Designing a minibinder against a bacterial modulator protein

Target, a bacterial modulator protein: MSRYQPISCDLYDWLEIAASWQLPVTLTCKDGRQWADKIRTIEAREGVEYLLLHGGERLSLAELATMALNWQGEEKLIRFAPPAPADSQ

Starting binder, 81 residues: SEEERIIEEFLRLARAAEERGDEEARRRLEEIVRRHEKMLMDYAFAAIGLMRANRGNPELVAALREAARLIVPFVQAVQNQ

A model of the two together, with the target as the first chain:
Amino acid sequence: MSRYQPISCDLYDWLEIAASWQLPVTLTCKDGRQWADKIRTIEAREGVEYLLLHGGERLSLAELATMALNWQGEEKLIRFAPPAPADSQ
Amino acid sequence: SEEERIIEEFLRLARAAEERGDEEARRRLEEIVRRHEKMLMDYAFAAIGLMRANRGNPELVAALREAARLIVPFVQAVQNQ
């Protein structure tokens, strides 16, 4: 029985949706900073992906902890897998 | 297929409207949206899934991202009229 959700979610799918649909998002970084903006696009440079925000900020995906948005009347909270908290030294 | 032709025409007109401010292209885009809104949005969603499935092909990913960027905001703008 496949009861699928309307969007089969890879976490990156939500970033692309937020960018393409120009959704207002609240982004929380791992250091606690918070941004309320829209995602203009997603860039990749040398294997590292960044969000370019409308306000001009560029955030690497490594810095992101969560993204909150409203999708079709539902509040969604997307939690990105944090890098291991390993301070390897 | 006819759906593929409609998508191709939409993208061609959307680029013309964006690059040249072509008012006739914009009017034709509005008519396409009124008749084919669901198909356009289904295509935009499919494009996002294909971006993930094709991460090893950056040219294809860029084209799919452009298609979603051209489709979604225009459909939403027409819906808000």

The target site combines acidic residues (Asp10, Asp13, Glu16) with a largely hydrophobic patch (Trp14, Ile17, Ser20, Trp21). Most of it is helical, with Trp71 on a strand and Asp10 and Gln72 in loops. The binder faces it with helices 2 and 3.

All structures and binding effects described here are computed, not measured in a laboratory. Each round makes substitutions in the current lead, the best binder so far.

Round 1. What do Phe45Lys and Ile48Leu, both in helix 2, do?

Prediction: They greatly weaken binding. In the current lead, Phe45 rests against target Ile7, Trp21 and Trp71, and Ile48 against Asp13, Glu16, Ile17 and Trp21. The variant cannot be placed reliably, perhaps because lysine brings a charge into a hydrophobic patch.

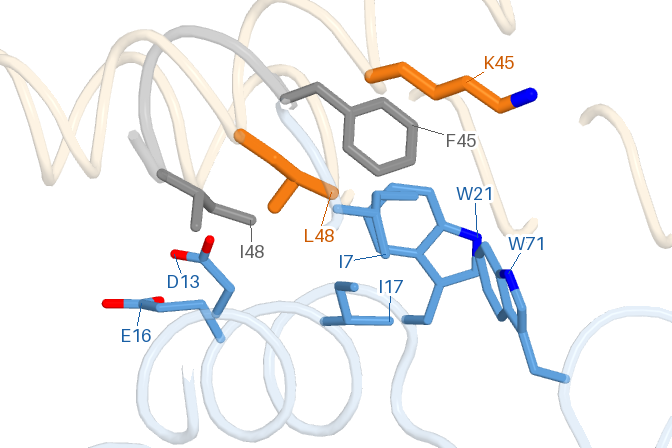
Phe45Lys and Ile48Leu near target Ile7, Ile17, Trp21 and Trp71, with old side chains gray, new ones orange and target residues blue. Each close-up shows one of several predicted models, with close polar atoms joined by dashes; the text follows the consensus of the predictions, so the two can differ.

Round 2. How do Arg52Tyr in helix 2 and Val72Lys in helix 3 fare?

Prediction: Binding is expected to weaken sharply, and no dependable complex emerges. Tyrosine cannot replace the Arg52 salt bridge to target Asp13, and lysine puts a charge where Val72 meets target Ser20 and Trp21. Either could be responsible.

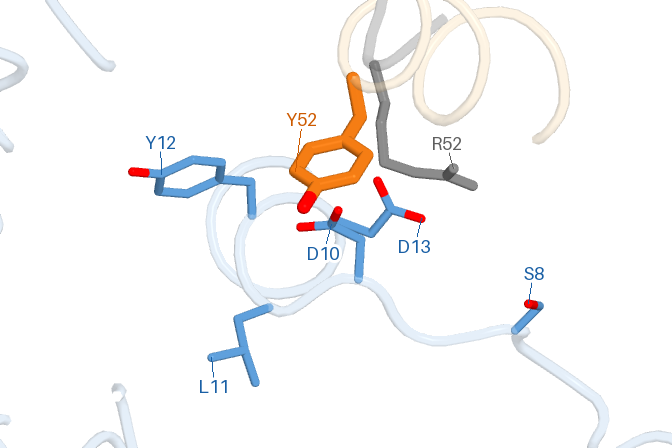
Arg52Tyr, overlaid on the earlier pose, near target Asp10, Tyr12 and Asp13.

Round 3. What follows from Met39Phe and Ile48Val in helix 2?

Prediction: Binding stays about the same, so neither is kept. Position 39 makes no lasting target contact with either side chain. The shorter Val48 loses target Trp21 but still meets Asp13, Glu16 and Ile17, which may be enough.

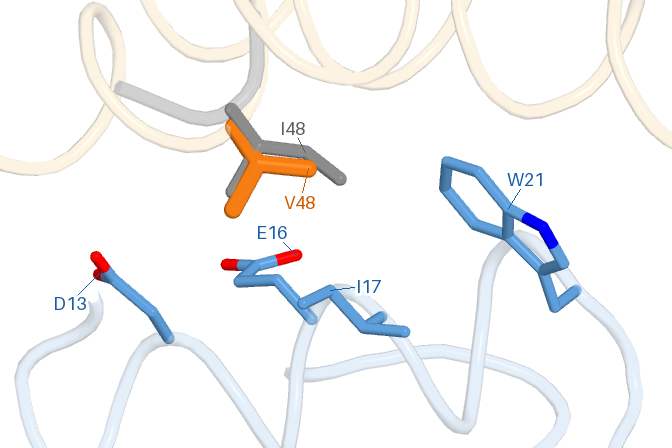
Ile48Val beside target Asp13, Glu16, Ile17 and Trp21.

Round 4. What about Ile48Met with Ala68Ser in helix 3?

Prediction: The pair weakens binding severely, leaving the binder's placement uncertain. Flexible methionine may fit the target helix less well than branched isoleucine, while serine adds polarity where Ala68 grazes target Ser20.

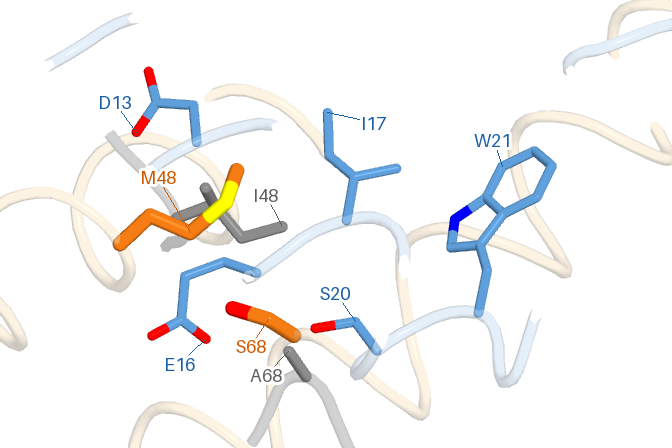
Ile48Met and Ala68Ser near target Glu16, Ile17, Ser20 and Trp21.

Round 5. How does the binder respond to Met51Phe and Arg65Pro?

Prediction: Modelled binding is far weaker, with no trustworthy arrangement of the two proteins. Both original residues engage target Glu16, Met51 by packing and Arg65 through a salt bridge. Proline removes that charge and may also distort helix 3.

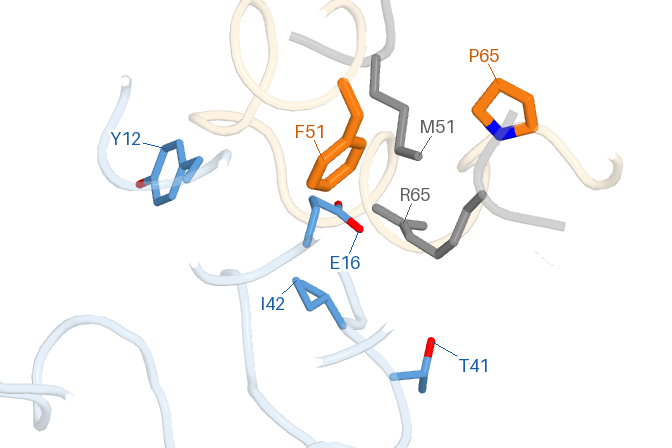
Met51Phe and Arg65Pro, overlaid on the earlier pose, near target Tyr12 and Glu16.

Round 6. What happens with Ile48Arg and Ala68Gln?

Prediction: They weaken binding markedly, and no clear binding mode remains. Arginine might seem to suit target Asp13 and Glu16, but Ile48 also covers the target's hydrophobic Ile17 and Trp21. Glutamine may crowd target Ser20 as well.

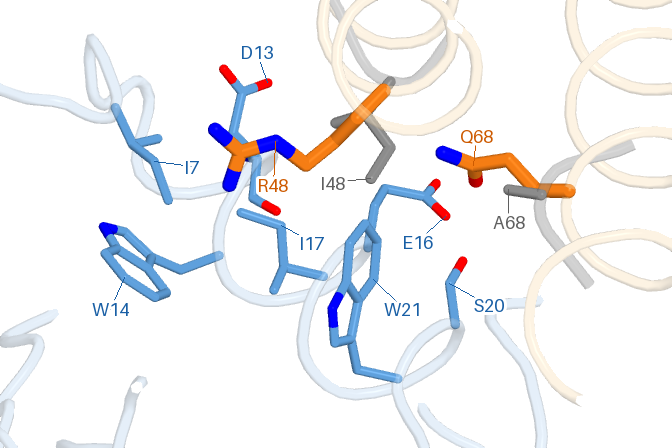
Ile48Arg and Ala68Gln, overlaid on the earlier pose, near target Asp13, Glu16, Ile17 and Ser20.

Round 7. What is the effect of Arg55Val, in a loop, with Val72Ile?

Prediction: Binding weakens greatly. Arg55 only brushes target Tyr12, and isoleucine adds just one carbon beside target Ser20 and Trp21. Space there may be tight, but without a reliable complex the cause is unclear.

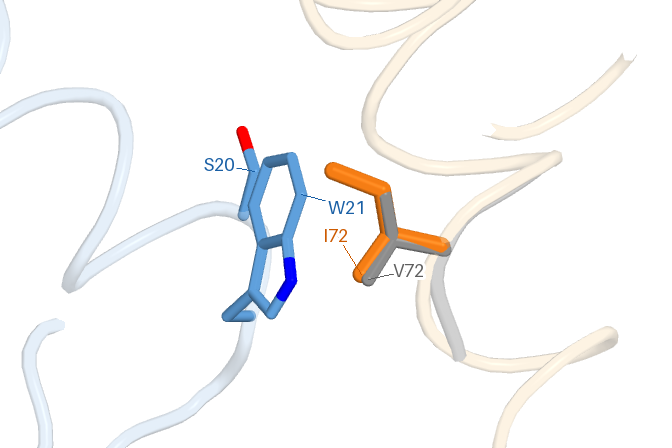
Val72Ile, overlaid on the earlier pose, beside target Ser20 and Trp21.

Round 8. How do Phe45Ile and Ile48Arg compare with the current lead?

Prediction: Much weaker binding is expected, and the variant finds no convincing position. Isoleucine keeps position 45 hydrophobic but removes the ring lying against target Trp21 and Trp71. Arg48, shared with round 6, is a plausible cause, though never tested alone.

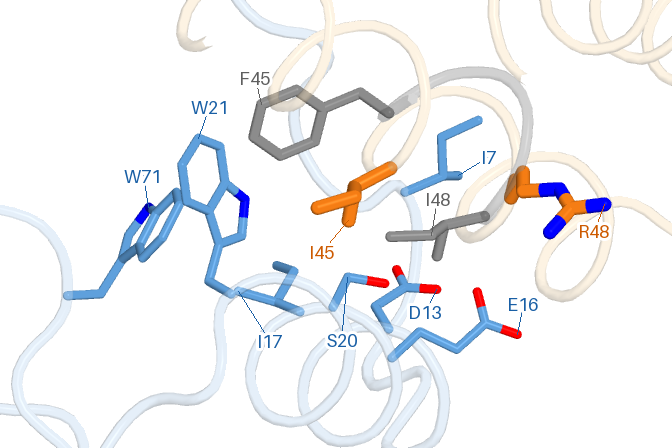
Phe45Ile and Ile48Arg near target Ile7, Ile17, Trp21 and Trp71.

Round 9. What do Arg52Ala and Arg55Ala do?

Prediction: Together they weaken binding substantially, and docking becomes uncertain. Alanine cannot reproduce the reach of Arg52 to target Asp10 or its salt bridge to Asp13. Losing positive charge beside this acidic patch is probably costly.

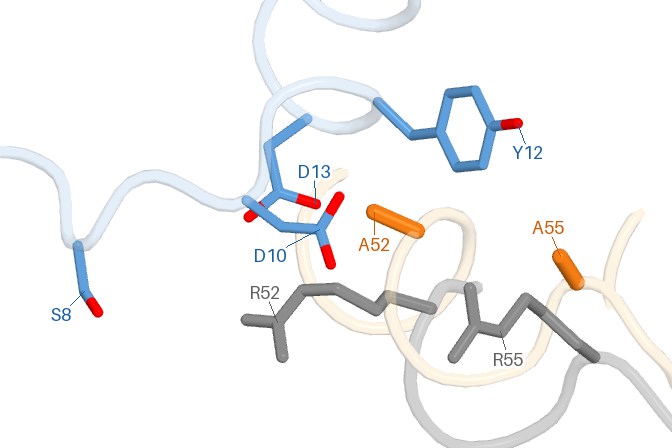
Arg52Ala and Arg55Ala, overlaid on the earlier pose, near target Asp10, Tyr12 and Asp13.

Round 10. What about Val72Leu and Gln76Met in helix 3?

Prediction: Binding is far weaker, with no well-defined complex. Val72 sits against target Ser20 and Trp21, and Gln76 skims Trp21. Leucine may be too large here, although losing the glutamine amide could also matter.

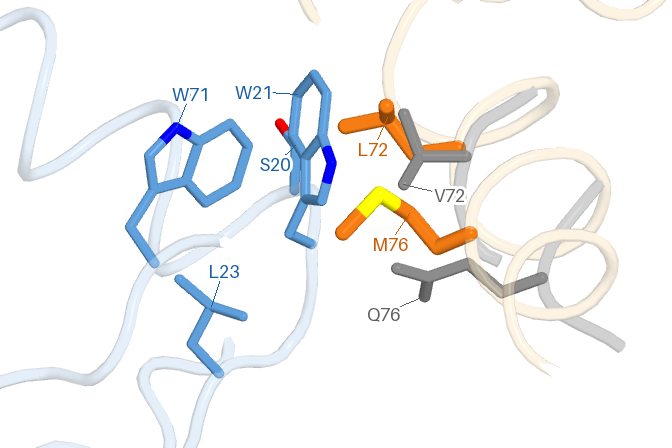
Val72Leu and Gln76Met, overlaid on the earlier pose, near target Ser20, Trp21 and Leu23.

Round 11. How do Phe45Leu and Pro73Lys fare?

Prediction: They greatly strengthen binding, and this variant becomes the current lead. Leu45 retains hydrophobic contact with target Ile7 and Trp21 but gives up Trp71. Pro73 grazes target Ser20, whereas Lys73 has no persistent contact. Leucine may fit better, or removing proline may steady helix 3; the two effects cannot be separated.

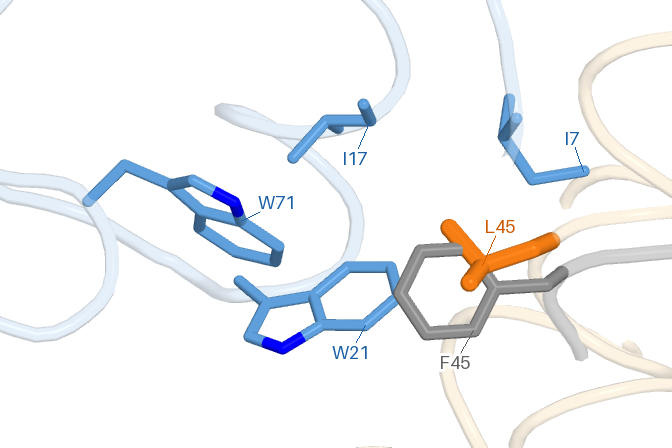
Phe45Leu among target Ile7, Ile17, Trp21 and Trp71.

Round 12. What follows from Ala44Ser and Ile48Val in helix 2?

Prediction: The pair weakens binding sharply and is dropped. Position 44 still just reaches target Trp21, and position 48 still meets target Asp13, Glu16 and Ile17. The contacts do not explain the loss.

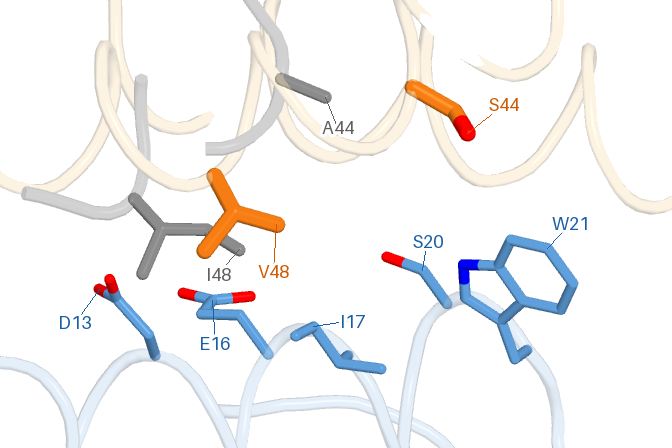
Ala44Ser and Ile48Val near target Asp13, Glu16, Ile17 and Trp21.

Round 13. What happens when Ile48Val comes with Val33Ile?

Prediction: Binding weakens, and the current lead stands. Position 33 in helix 2 has no stable target contact, and Val48 keeps the same partners as isoleucine. With round 12, this suggests valine fills the space less well in this design.

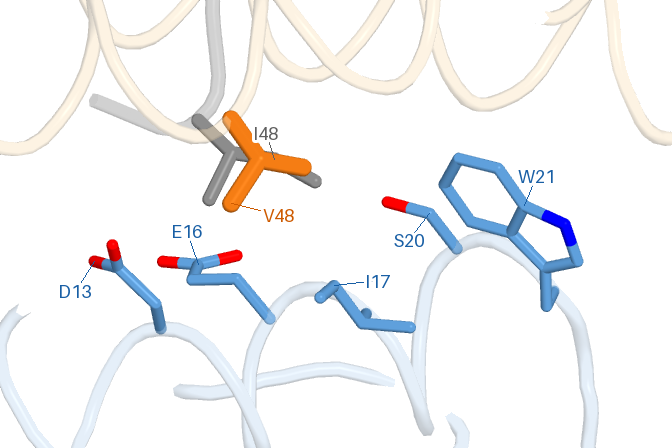
Ile48Val beside target Asp13, Glu16, Ile17 and Ser20.

Round 14. What is the effect of Ala44Ser with Ala68Val?

Prediction: These strengthen binding, and both are carried forward. Ser44 now lies against target Trp21 and hydrogen bonds to it, while Val68, like alanine, only brushes target Ser20. The binder shifts, so that Lys38 gains a backbone hydrogen bond with target Gln72, and Met41 reaches target Trp71 and Gln72. In exchange, Leu45 leaves target Trp21, Met51 leaves target Glu16, and Arg55 loses a salt bridge to target Glu49. Ser44 makes no such hydrogen bond in round 12, so its value probably depends on its neighbours.

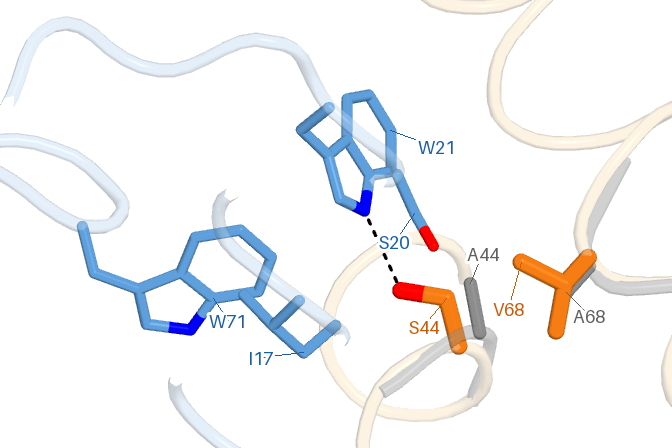
Ala44Ser and Ala68Val near target Ser20, Trp21 and Trp71, with the earlier binder overlaid on the variant's pose.

Round 15. How does the binder respond to Ile48Val and Phe74Tyr?

Prediction: Computed binding strengthens, and both join the current lead. Val48 keeps target Asp13, Glu16 and Ile17, while position 74 in helix 3 has no lasting target contact before or after. The contacts leave the gain unexplained. Valine may suit the shifted pose, or tyrosine may help the binder's own fold.

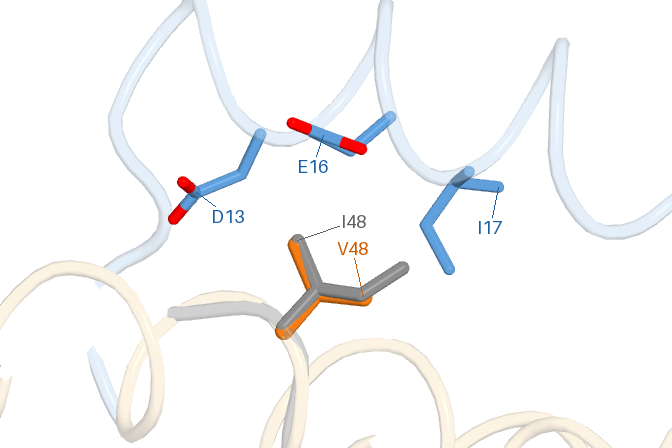
Ile48Val near target Asp13, Glu16 and Ile17, with the earlier binder overlaid on the variant's pose.

Round 16. What do Ala16Glu in helix 1 and Met41Leu in helix 2 do?

Prediction: They weaken binding severely. Binder position 16 has no regular contact with the target. Leu41 still touches target Trp21, Trp71 and Gln72, but hydrogen bonds disappear from Lys38 and Asp42 to target Gln72 and from Ser44 to target Trp21. Branched leucine may disturb this region more than a regained salt bridge from Arg65 to target Glu16 can offset.

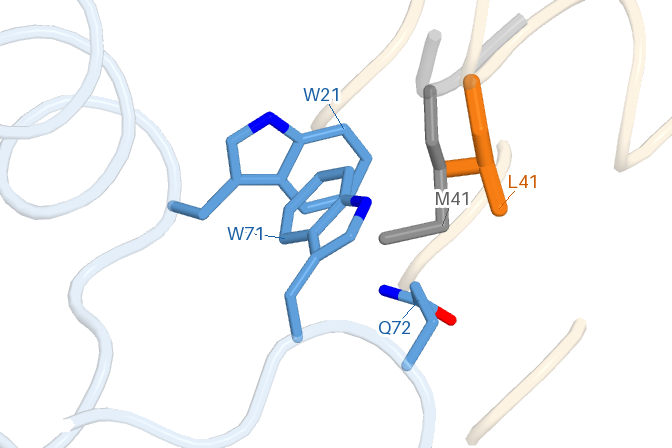
Met41Leu against target Trp21, Trp71 and Gln72.

Round 17. What about Gly49Tyr in helix 2 with Val72Met?

Prediction: Binding becomes much weaker, so neither is kept. Tyr49 still grazes target Asp13 and Met72 still meets target Ser20 and Trp21, but the binder moves, possibly to accommodate the added bulk. Met51 and Arg65 regain target Glu16, and Arg55 regains target Glu49. Meanwhile, Lys38 loses target Gln72, and Met41 loses both target Trp71 and Gln72.

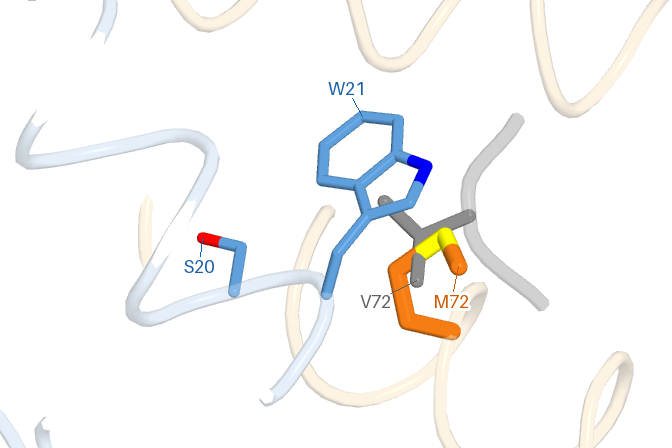
Val72Met beside target Ser20 and Trp21.

The best design comes from round 15 and is predicted to bind far more strongly than the starting binder. It carries Ala44Ser, Phe45Leu, Ile48Val, Ala68Val, Pro73Lys and Phe74Tyr.

Final binder: SEEERIIEEFLRLARAAEERGDEEARRRLEEIVRRHEKMLMDYSLAAVGLMRANRGNPELVAALREAVRLIVKYVQAVQNQ

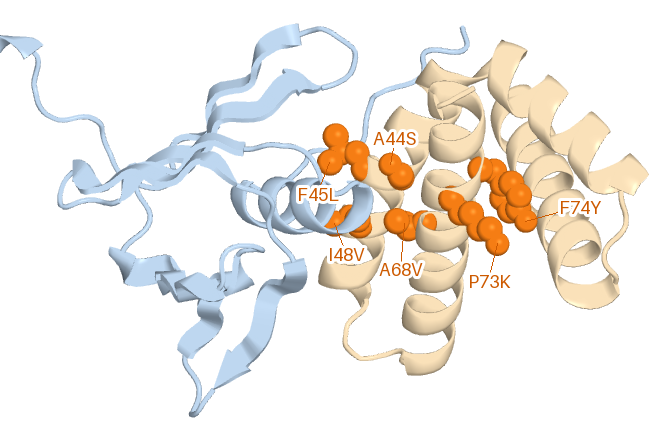
The whole final complex, with the target pale blue, the binder pale orange and side chains that differ from the start as orange spheres.

The predictions favor a binder that surrounds target Trp21 with hydrophobic Met41, Ile71, Val72 and Val75, supported by hydrogen bonds from Ser44 to that tryptophan and from Gln76 to its backbone. They favor modest aliphatic side chains along the target helix, with Leu45 on target Trp14 and Ile17, and Val48 on target Asp13, Glu16 and Ile17. Polar contacts flank this core: Arg52 pairs with target Asp13, and Lys38 and Asp42 hydrogen bond to target Gln72.

Variants fare poorly when they put charge at binder positions 45 or 48, enlarge Val72, or replace Arg52 or Met41. Because substitutions come in pairs, these warnings are inferences, and the merits of Ser44 and Val48 appear to depend on the rest of the design.